The chemical problem at this site is how to cover an exposed patch of nonpolar side chains while accommodating the charges and backbone polar groups around it. The target is a VRR-NUC domain-containing protein from Methylobacterium, possibly a single domain of it, and the binder is a 90-residue minibinder. All structures and outcomes here come from computational prediction and have not been tested experimentally.

Target sequence: MVASSAITEQRQRASLAKRRMRDAEGPIHRSVTQYLRRSLPAGWIVTHAANKPRSAQQGAREKAMGAMAGWPDLQILGPGPNGPSAWFMEIKAPGGKLSDAQREVTDRLVDAGFPVRVVRSVEDARKAISDWRLPSTDMLIRDTSGRAA

Starting binder sequence: SQAKAFKKLFKKYSPKFQKAFKDPDKFFKVLEKAVKAGANSPDAFEKALKKAKKKGEGDVDFSYFKGSPKAKEQLLVIAMALHNIKANAD

In silico complex, binder last:
């Protein structure tokens, strides 16, 4: 006798797949962070969002300190044309989707003029910093200079 | 240490900002304090900055924001990003 309906089993499979995607993001997140810190010049900052509490107490503390749900996983801080600026990356496993909160924050950041890229690999991150023309020792362009300006 | 390095690069690349704020170290402290006080919207952020000015802890030239809700949001985004540096340093 099957006690669960096909809908219940489908729901369970979707929940498990969602957990597997979140678990897969960790190694990507670590690899991308290491790549960015090695590739960007001294004085540039690569840091994580502090918006993933492990307890209700930690969540309340982070909220009191201005943490925002949906903030991108990684942020790069450095000089821009008009002063300090920021570039953002959302780490996703292949097939992962932005949550509603992440989409709302992404739209807000883009409207304010800050680039945001969904990144699923170190290669995606390398492409992003190249497209953004950030200084990098790992620039893909093989030219006469090959040096960050 | 990272905040110091960032402030140094900021000075190099932001002459207009430096002109508006004579003391960049105090400016960054005021930004960080506003975010720590829970400012997560442009209006709450501006209120927190005015409170810090009233206490003599820093001076923010609000003409930098004049005519531009976008500029206010941009500064808030930078302040929140700087806050994440400190939160993650623990």
């Amino acid at each position: 006798m099957v006690a669960s309906s096909a809908i219940t089993e489908q729901r369970q499979r979707a929940s498990l797949a969602k957990r597997r995607m979140r678990d897969a993001e960790g190694p990507i997140h670590r690899s991308v962070t290491q790549y960015l810190r090695r590739s960007l010049p001294a004085g540039w900052i690569v840091t994580h969002a502090a918006n993933k509490p492990r307890s209700a107490q930690q969540g309340a503390r982070e909220k009191a300190m201005g943490a925002m749900a949906g903030w991108p996983d990684l942020q790069i801080l450095g000089p821009g044309p008009n002063g300090p600026s920021a570039w953002f990356m959302e780490i996703k496993a292949p097939g992962g989707k932005l949550s509603d909160a992440q989409r709302e924050v992404t739209d807000r950041l883009v409207d304010a003029g800050f680039p945001v890229r969904v990144v699923r690999s170190v290669e995606d991150a390398r492409k992003a910093i190249s497209d953004w023309r950030l200084p990098s020792t790992d620039m893909l362009i093989r030219d006469t200079s090959g040096r960050a300006a | 240490s990272q905040a110091k390095a960032f402030k140094k690069l900021f000075k190099k690349y932001s002459p207009k900002f430096q002109k508006a704020f004579k003391d960049p170290d105090k400016f960054f402290k005021v930004l960080e304090k506003a975010v720590k006080a829970g400012a997560n919207s442009p209006d709450a952020f501006e209120k927190a900055l005015k409170k810090a000015k009233k206490k003599g802890e820093g001076d923010v030239d609000f003409s930098y924001f004049k005519g531009s809700p976008k500029a206010k949001e941009q500064l808030l985004v930078i302040a929140m990003a700087l806050h994440n540096i400190k939160a993650n340093a623990d």

At the outset, binder helix 1 lies against target Ile45, Leu77, Pro79 and Pro84. Binder helix 5 runs from target Arg108 and Ala112, across Phe114, Phe88 and Trp71, to the strand bearing Thr47 and His48. Each mutant is compared with the parent sequence, meaning the best design so far.

The first mutant, P42K, replaces a proline in binder helix 4 that only grazes target Arg108. The predicted outcome is a large loss of binding to the target. No reliable bound arrangement emerges. A lysine here may be repelled by the arginine, or the helix may need its proline.

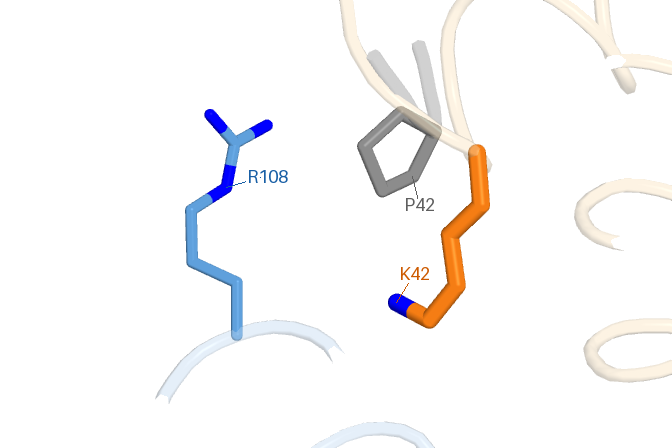
P42K near target Arg108, with the old side chain in gray, the new one in orange and target residues in blue. The close-ups each come from a single predicted structure, whose polar contacts are dashed; the text follows the consensus of the predictions, so the two can differ.

P69K replaces a proline in binder helix 5 that has no lasting contact with the target. In silico, it should not alter affinity. The lysine finds no steady partner either, which probably explains the indifference, and the parent sequence stays.

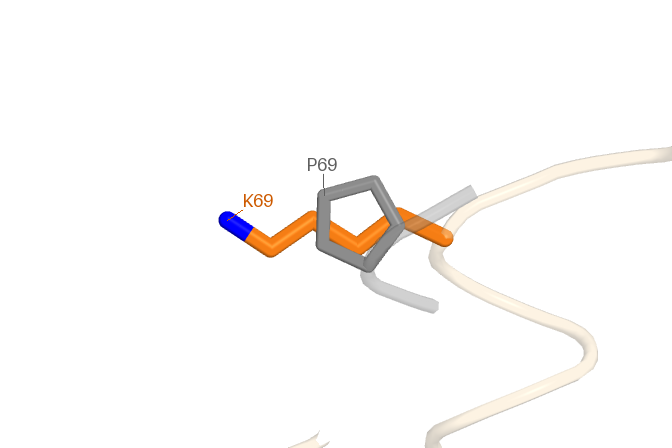
P69K, with no target residue close enough to be drawn.

The next mutant combines A5Y and N84H. Binder Ala5, in helix 1, brushes target Gly43, while Asn84, in helix 5, rests against target Ala49. Introducing the pair sharply lowers predicted affinity, and the binder can no longer be placed with confidence. Both mutations put a ring where a smaller side chain sat near the target, so crowding is plausible at either position.

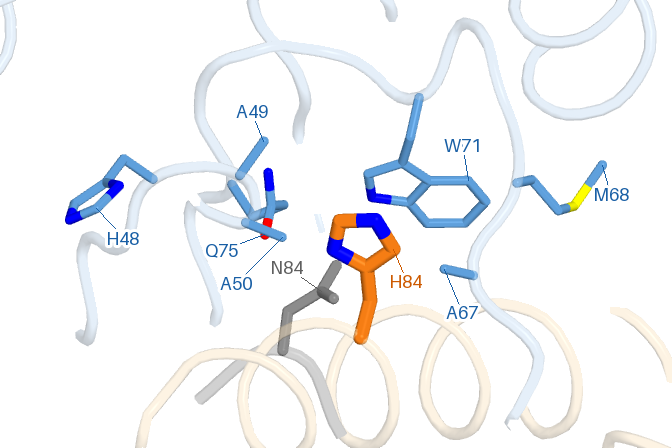
N84H among target His48, Ala49, Ala50, Met68 and Trp71.

E73M changes a helix 5 glutamate that forms a salt bridge with target Arg108 and touches Ala112. The computed outcome is a gain in binding, and this mutant becomes the parent sequence. Met73 lies against target Arg108, Leu109 and Ala112, and the binder shifts. Its Leu76 now meets target Met68 and Trp71, and its Pro42 settles against Arg108, while Gln74 loses a hydrogen bond to the Ala112 backbone and Val77 leaves Leu109. The salt bridge may not have repaid the cost of holding a carboxylate in largely nonpolar surroundings.

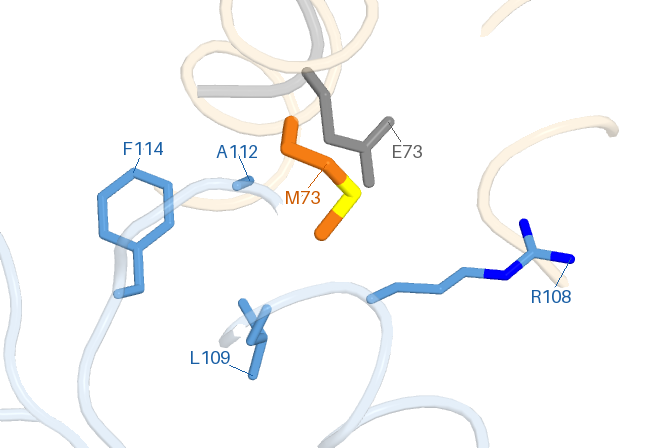
E73M beside target Arg108, Leu109, Ala112 and Phe114.

Q74V, N84E and N88S all fall in helix 5. In the parent sequence, Gln74 touches target Phe114, Asn84 contacts His48 and Ala49 and hydrogen-bonds to the Ala50 backbone, and Asn88 hydrogen-bonds to the backbone and side chain of His48. In silico, the three should lower affinity severely, and no credible complex forms. Glutamate lacks asparagine's hydrogen-bond donor, serine has less reach, and valine suits helices poorly. Any of these could contribute.

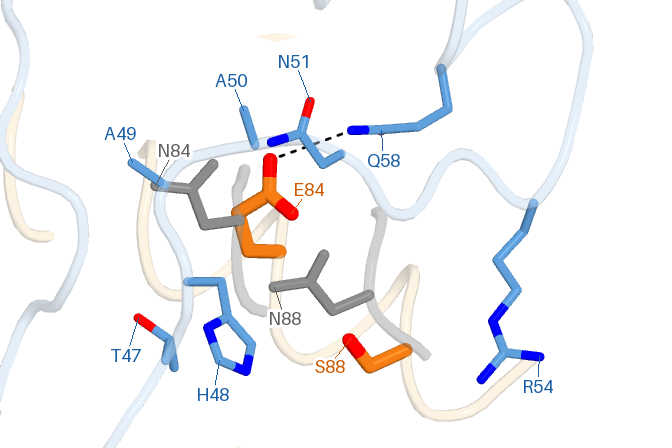
N84E and N88S near target Thr47, His48, Ala49 and Ala50.

L9P and K70R alter binder Leu9, which lies over target Leu77, Gly78 and Pro79, and Lys70, which touches target Ala112. Introducing them greatly lowers modelled affinity and leaves the binder's position uncertain. Proline is the likelier cause, since it would disrupt helix 1 and remove a well-placed nonpolar side chain, whereas arginine keeps lysine's charge. The mutant does not separate the two.

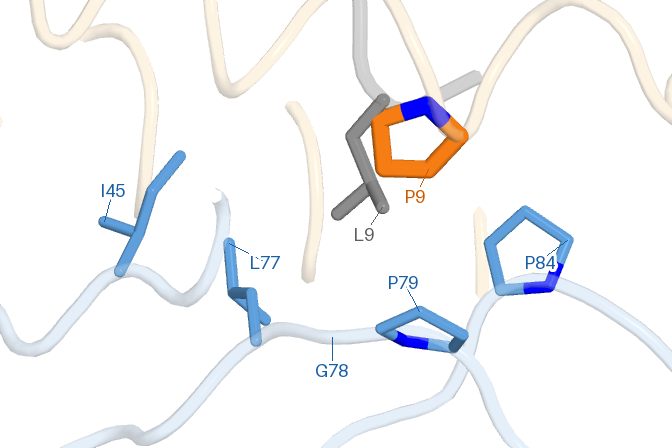
L9P beside target Ile45, Leu77, Gly78, Pro79 and Pro84.

A3L and A79G change alanines in binder helices 1 and 5, neither in steady contact with the target. The predicted outcome is a gain in binding, and both enter the parent sequence. The new residues also stay clear of the target, although binder Leu9 now reaches target Pro84. A small adjustment of the helices is possible, but the contacts do not really explain the gain.

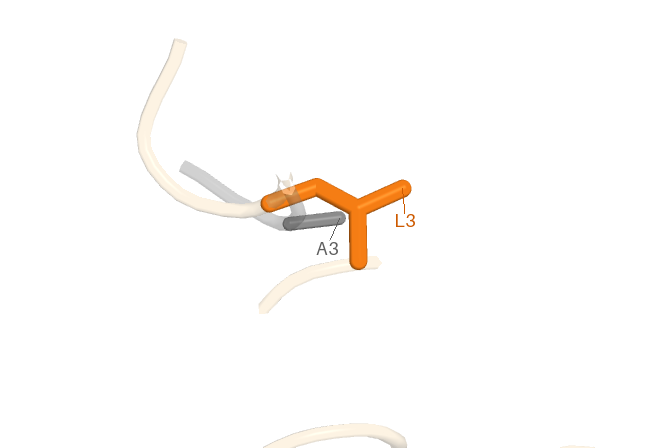
A3L, with no target residue near enough to appear.

F62L, in a binder loop, is paired with P69K. Neither old residue engages the target consistently. In silico, the pair should leave affinity much as it is. Neither Leu62 nor Lys69 picks up a stable contact, and the mutations are not kept.

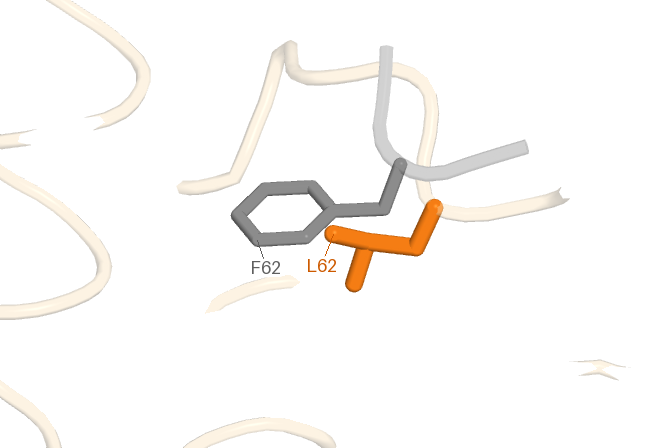
F62L, with no target residue within drawing distance.

The next mutant carries F45L, P69K and Q74M. Binder Phe45, in helix 4, and Pro69 have no steady target partners, while Gln74 touches target Phe114. Introducing the three raises predicted affinity, and all are carried forward. Met74 spans target Pro84, Ser85 and Phe114, and Lys69 now forms a salt bridge with Asp111 and touches Ala112. Leu45 stays off the interface. Binder Lys70 trades Ala112 for Phe114 and a hydrogen bond to Ser85, and Met73 also reaches Phe114. Flexible, nonpolar methionine plausibly suits this surface better than an amide. Since P69K did nothing in earlier mutants, its salt bridge seems to depend on the accompanying mutations, and the credit cannot be divided.

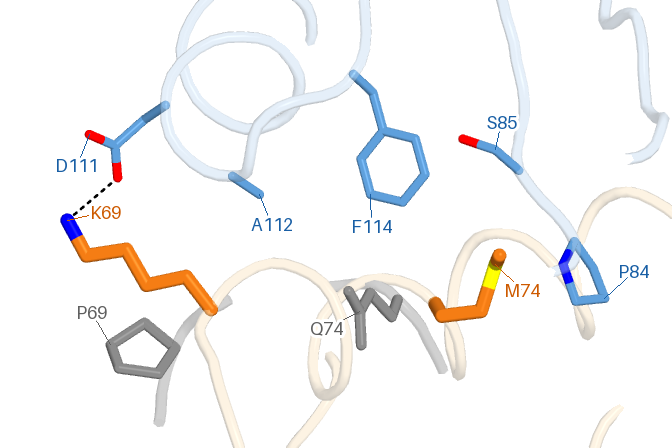
Q74M and P69K with target Pro84, Ser85, Asp111, Ala112 and Phe114.

F10M and D90F change binder Phe10, which rests on target Pro84, and the terminal Asp90, which has no regular partner. The computed outcome is no real change in binding, so the parent sequence stands. Met10 keeps the Pro84 contact, Phe90 finds none, and binder Ala5 slips off target Ile45. An aromatic ring appears unnecessary at position 10.

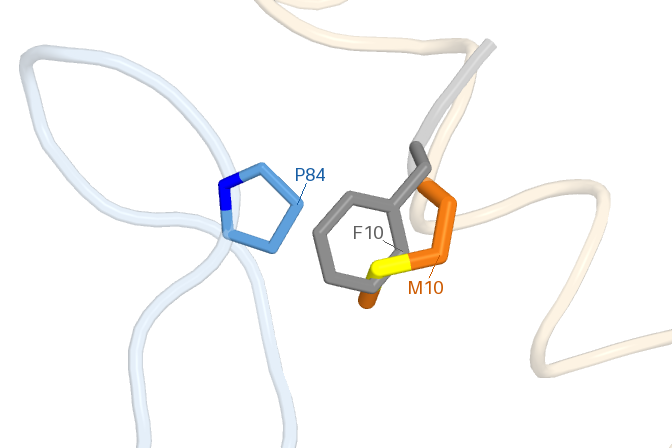
F10M next to target Pro84.

M73W enlarges the binder side chain lying against target Arg108, Leu109, Ala112 and Phe114. In silico, it should not appreciably alter affinity, and methionine is retained. Tryptophan touches the same residues, while binder Lys69 lies closer against target Asp111 and Met74 loses Pro84. The site seems to have room for bulk without rewarding it.

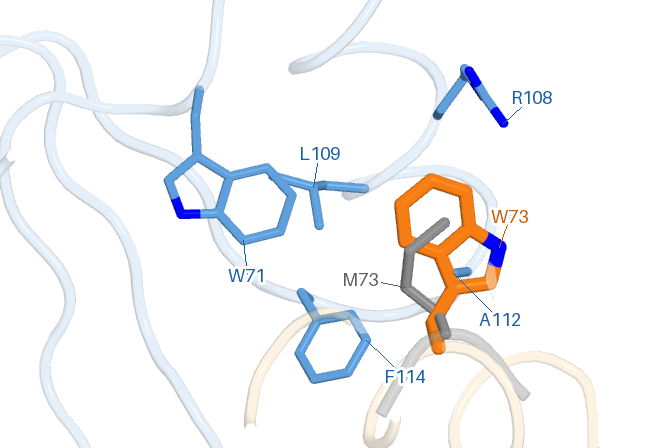
M73W among target Trp71, Arg108, Leu109, Ala112 and Phe114.

F10W, Y13E and G38S come together. Binder Phe10 touches target Pro84, the loop residue Tyr13 touches Pro79 and Pro84, and Gly38, in another loop, makes no steady contact. Introducing these mutations lowers predicted affinity, and they are dropped. Trp10 and Glu13 both meet Pro84, but position 13 loses Pro79, binder Met74 loses Pro84, and Lys70 loses its hydrogen bond to Ser85. A larger ring or a new charge beside this target loop may unsettle helix 5, though Ser38 could also matter.

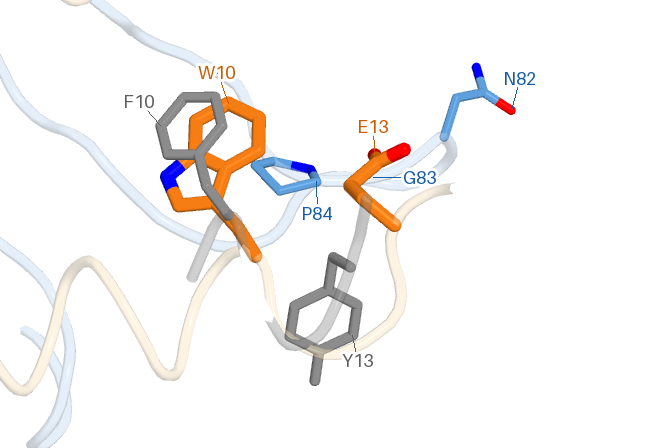
Y13E and F10W near target Asn82, Gly83 and Pro84, with the old binder laid onto the new pose.

M73E, I85K and D90N replace binder Met73, with its contacts to target Arg108, Leu109, Ala112 and Phe114; Ile85, which lightly touches target Ile45 and Thr47; and the unengaged Asp90. The predicted outcome is a large loss of binding, with no dependable docking arrangement. Restoring Glu73 presumably forfeits the earlier gain, but the starting binder docked with that glutamate. The charge of Lys85 near target Ile45 may therefore add to the damage.

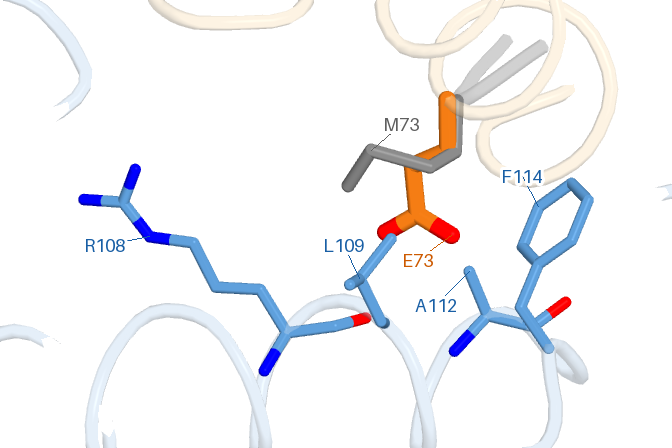
M73E by target Arg108, Leu109, Ala112 and Phe114, with the mutant laid onto the earlier design's pose.

Another mutant combines Y13N, N40D and M73A. Binder Tyr13 contacts target Pro79 and Pro84, the loop residue Asn40 contacts Ala67 and Met68, and Met73 sits against Arg108, Leu109, Ala112 and Phe114. In silico, affinity should stay about the same, and the parent sequence is unchanged. Asn13 keeps both prolines, and Asp40 keeps Ala67 while making a backbone hydrogen bond to Arg108. Ala73 only skims Ala112 and Phe114. Binder Ala81 gains target Leu77 as Val77 loses Trp71. Either the other mutations compensate, or being uncharged and helix-compatible matters more than size at position 73.

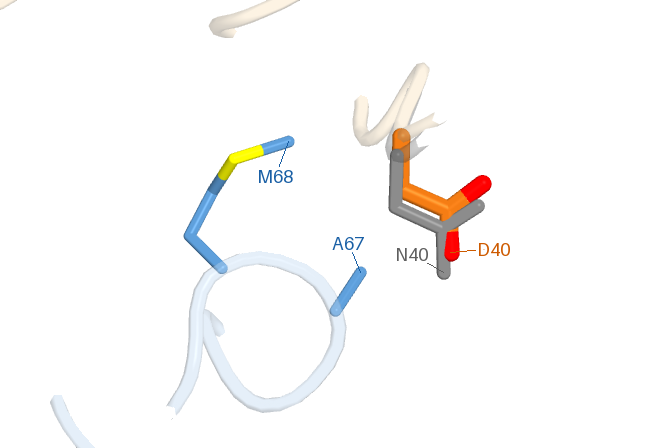
N40D beside target Ala67 and Met68.

K12N, Y13Q and E46L alter two binder loop residues and one in helix 4. Of these, only Tyr13 steadily touches the target, at Pro79 and Pro84. Introducing the three raises modelled affinity, and this mutant becomes the parent sequence. Gln13 keeps only Pro84, while Asn12 and Leu46 remain off the interface. The contacts do not account for the gain, which may arise within the binder's own fold.

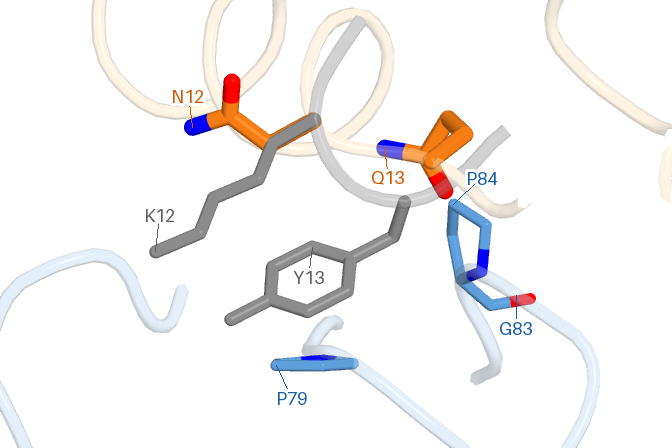
Y13Q and K12N near target Pro79, Gly83 and Pro84.

M73P puts proline into helix 5, where methionine contacts target Arg108, Leu109, Ala112 and Phe114. The computed outcome is a loss of binding, so Met73 stays. Pro73 reaches only Ala112. Binder Lys69 loses its salt bridge to Asp111 and Met74 loses Pro84, although Lys70 gains contact and a backbone hydrogen bond with Gly113, and Gln13 reaches Pro79. Because the alanine-bearing mutant held up, distortion of the helix is a likelier explanation than lost bulk.

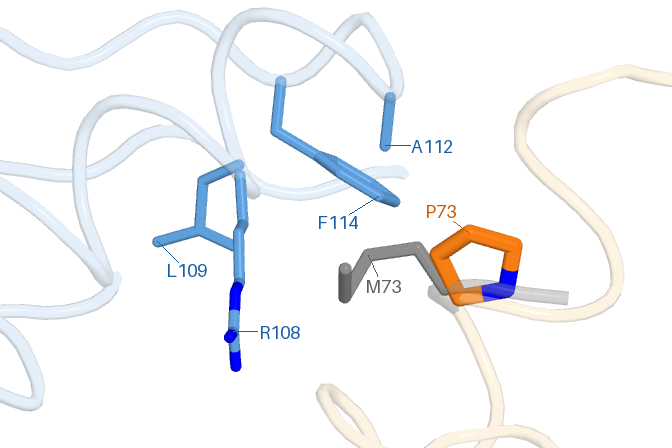
M73P beside target Arg108, Leu109, Ala112 and Phe114.

L9E, F10H and V77K replace nonpolar binder residues. Leu9 covers target Leu77, Gly78, Pro79 and Pro84, and Phe10 touches Pro84. Val77 sits against Trp71, Phe88 and Phe114, with a backbone hydrogen bond to Gln75. In silico, the three should lower affinity drastically, and no trustworthy complex results. Burying charges at positions 9 and 77 is probably costly, although the individual effects are unresolved.

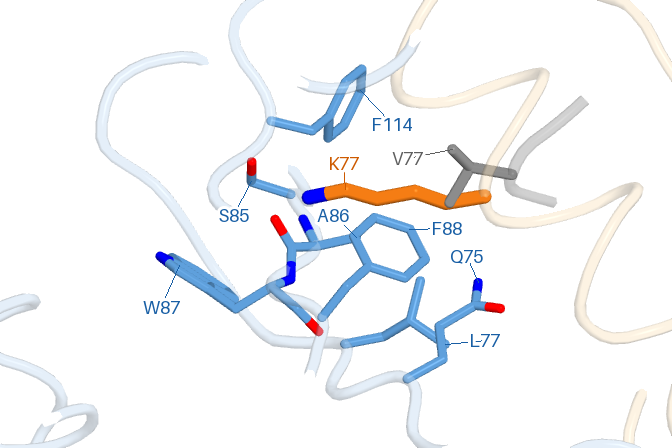
V77K near target Gln75, Leu77, Phe88 and Phe114, with the mutant laid onto the earlier design's pose.

The best design overall is the parent sequence reached with K12N, Y13Q and E46L, which also carries A3L, F45L, P69K, E73M, Q74M and A79G. Its interface is modelled with confidence, and it is predicted to bind far better than the starting binder.

Final binder sequence: SQLKAFKKLFKNQSPKFQKAFKDPDKFFKVLEKAVKAGANSPDALLKALKKAKKKGEGDVDFSYFKGSKKAKMMLLVIGMALHNIKANAD

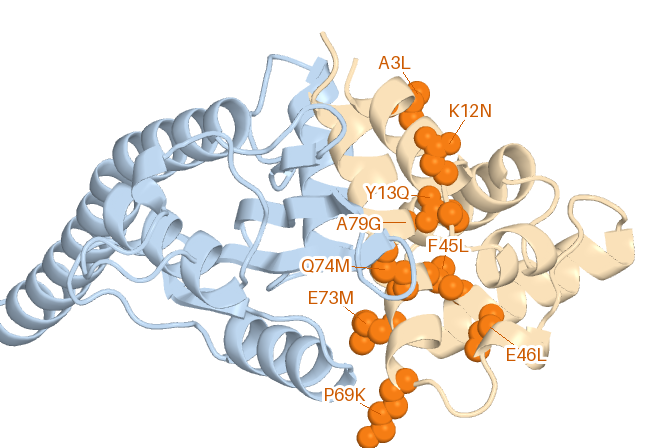
The final complex, with the target in pale blue, the binder in pale orange and side chains that differ from the start as orange spheres.

The predictions favor a nonpolar face on binder helix 5: Met73 against target Arg108, Leu109, Ala112 and Phe114; Met74 against Pro84, Ser85 and Phe114; and Leu76, Val77 and Met80 over the patch formed by Met68, Trp71, Phe88 and Phe114. Position 73 has the most direct evidence, with methionine preferred to glutamate or proline and tryptophan adding nothing. Helix 1 supplies a second nonpolar surface, with Ala5, Phe6, Leu9 and Phe10 along target Ile45, Leu77, Pro79 and Pro84.

At the margins, the favored design uses polar residues. Binder Lys69 pairs with target Asp111, Asn84 and Asn88 hydrogen-bond to Ala50 and His48, and Gln2 and Asn40 hydrogen-bond to Val46 and Arg108. Neutral amides are accepted at position 13.

The predictions argue against lysine at binder position 42 and proline at 73. On the weaker evidence of combined mutations, they also discourage proline at position 9, charges at 9, 13, 77 and 85, and replacement of Asn84 or Asn88.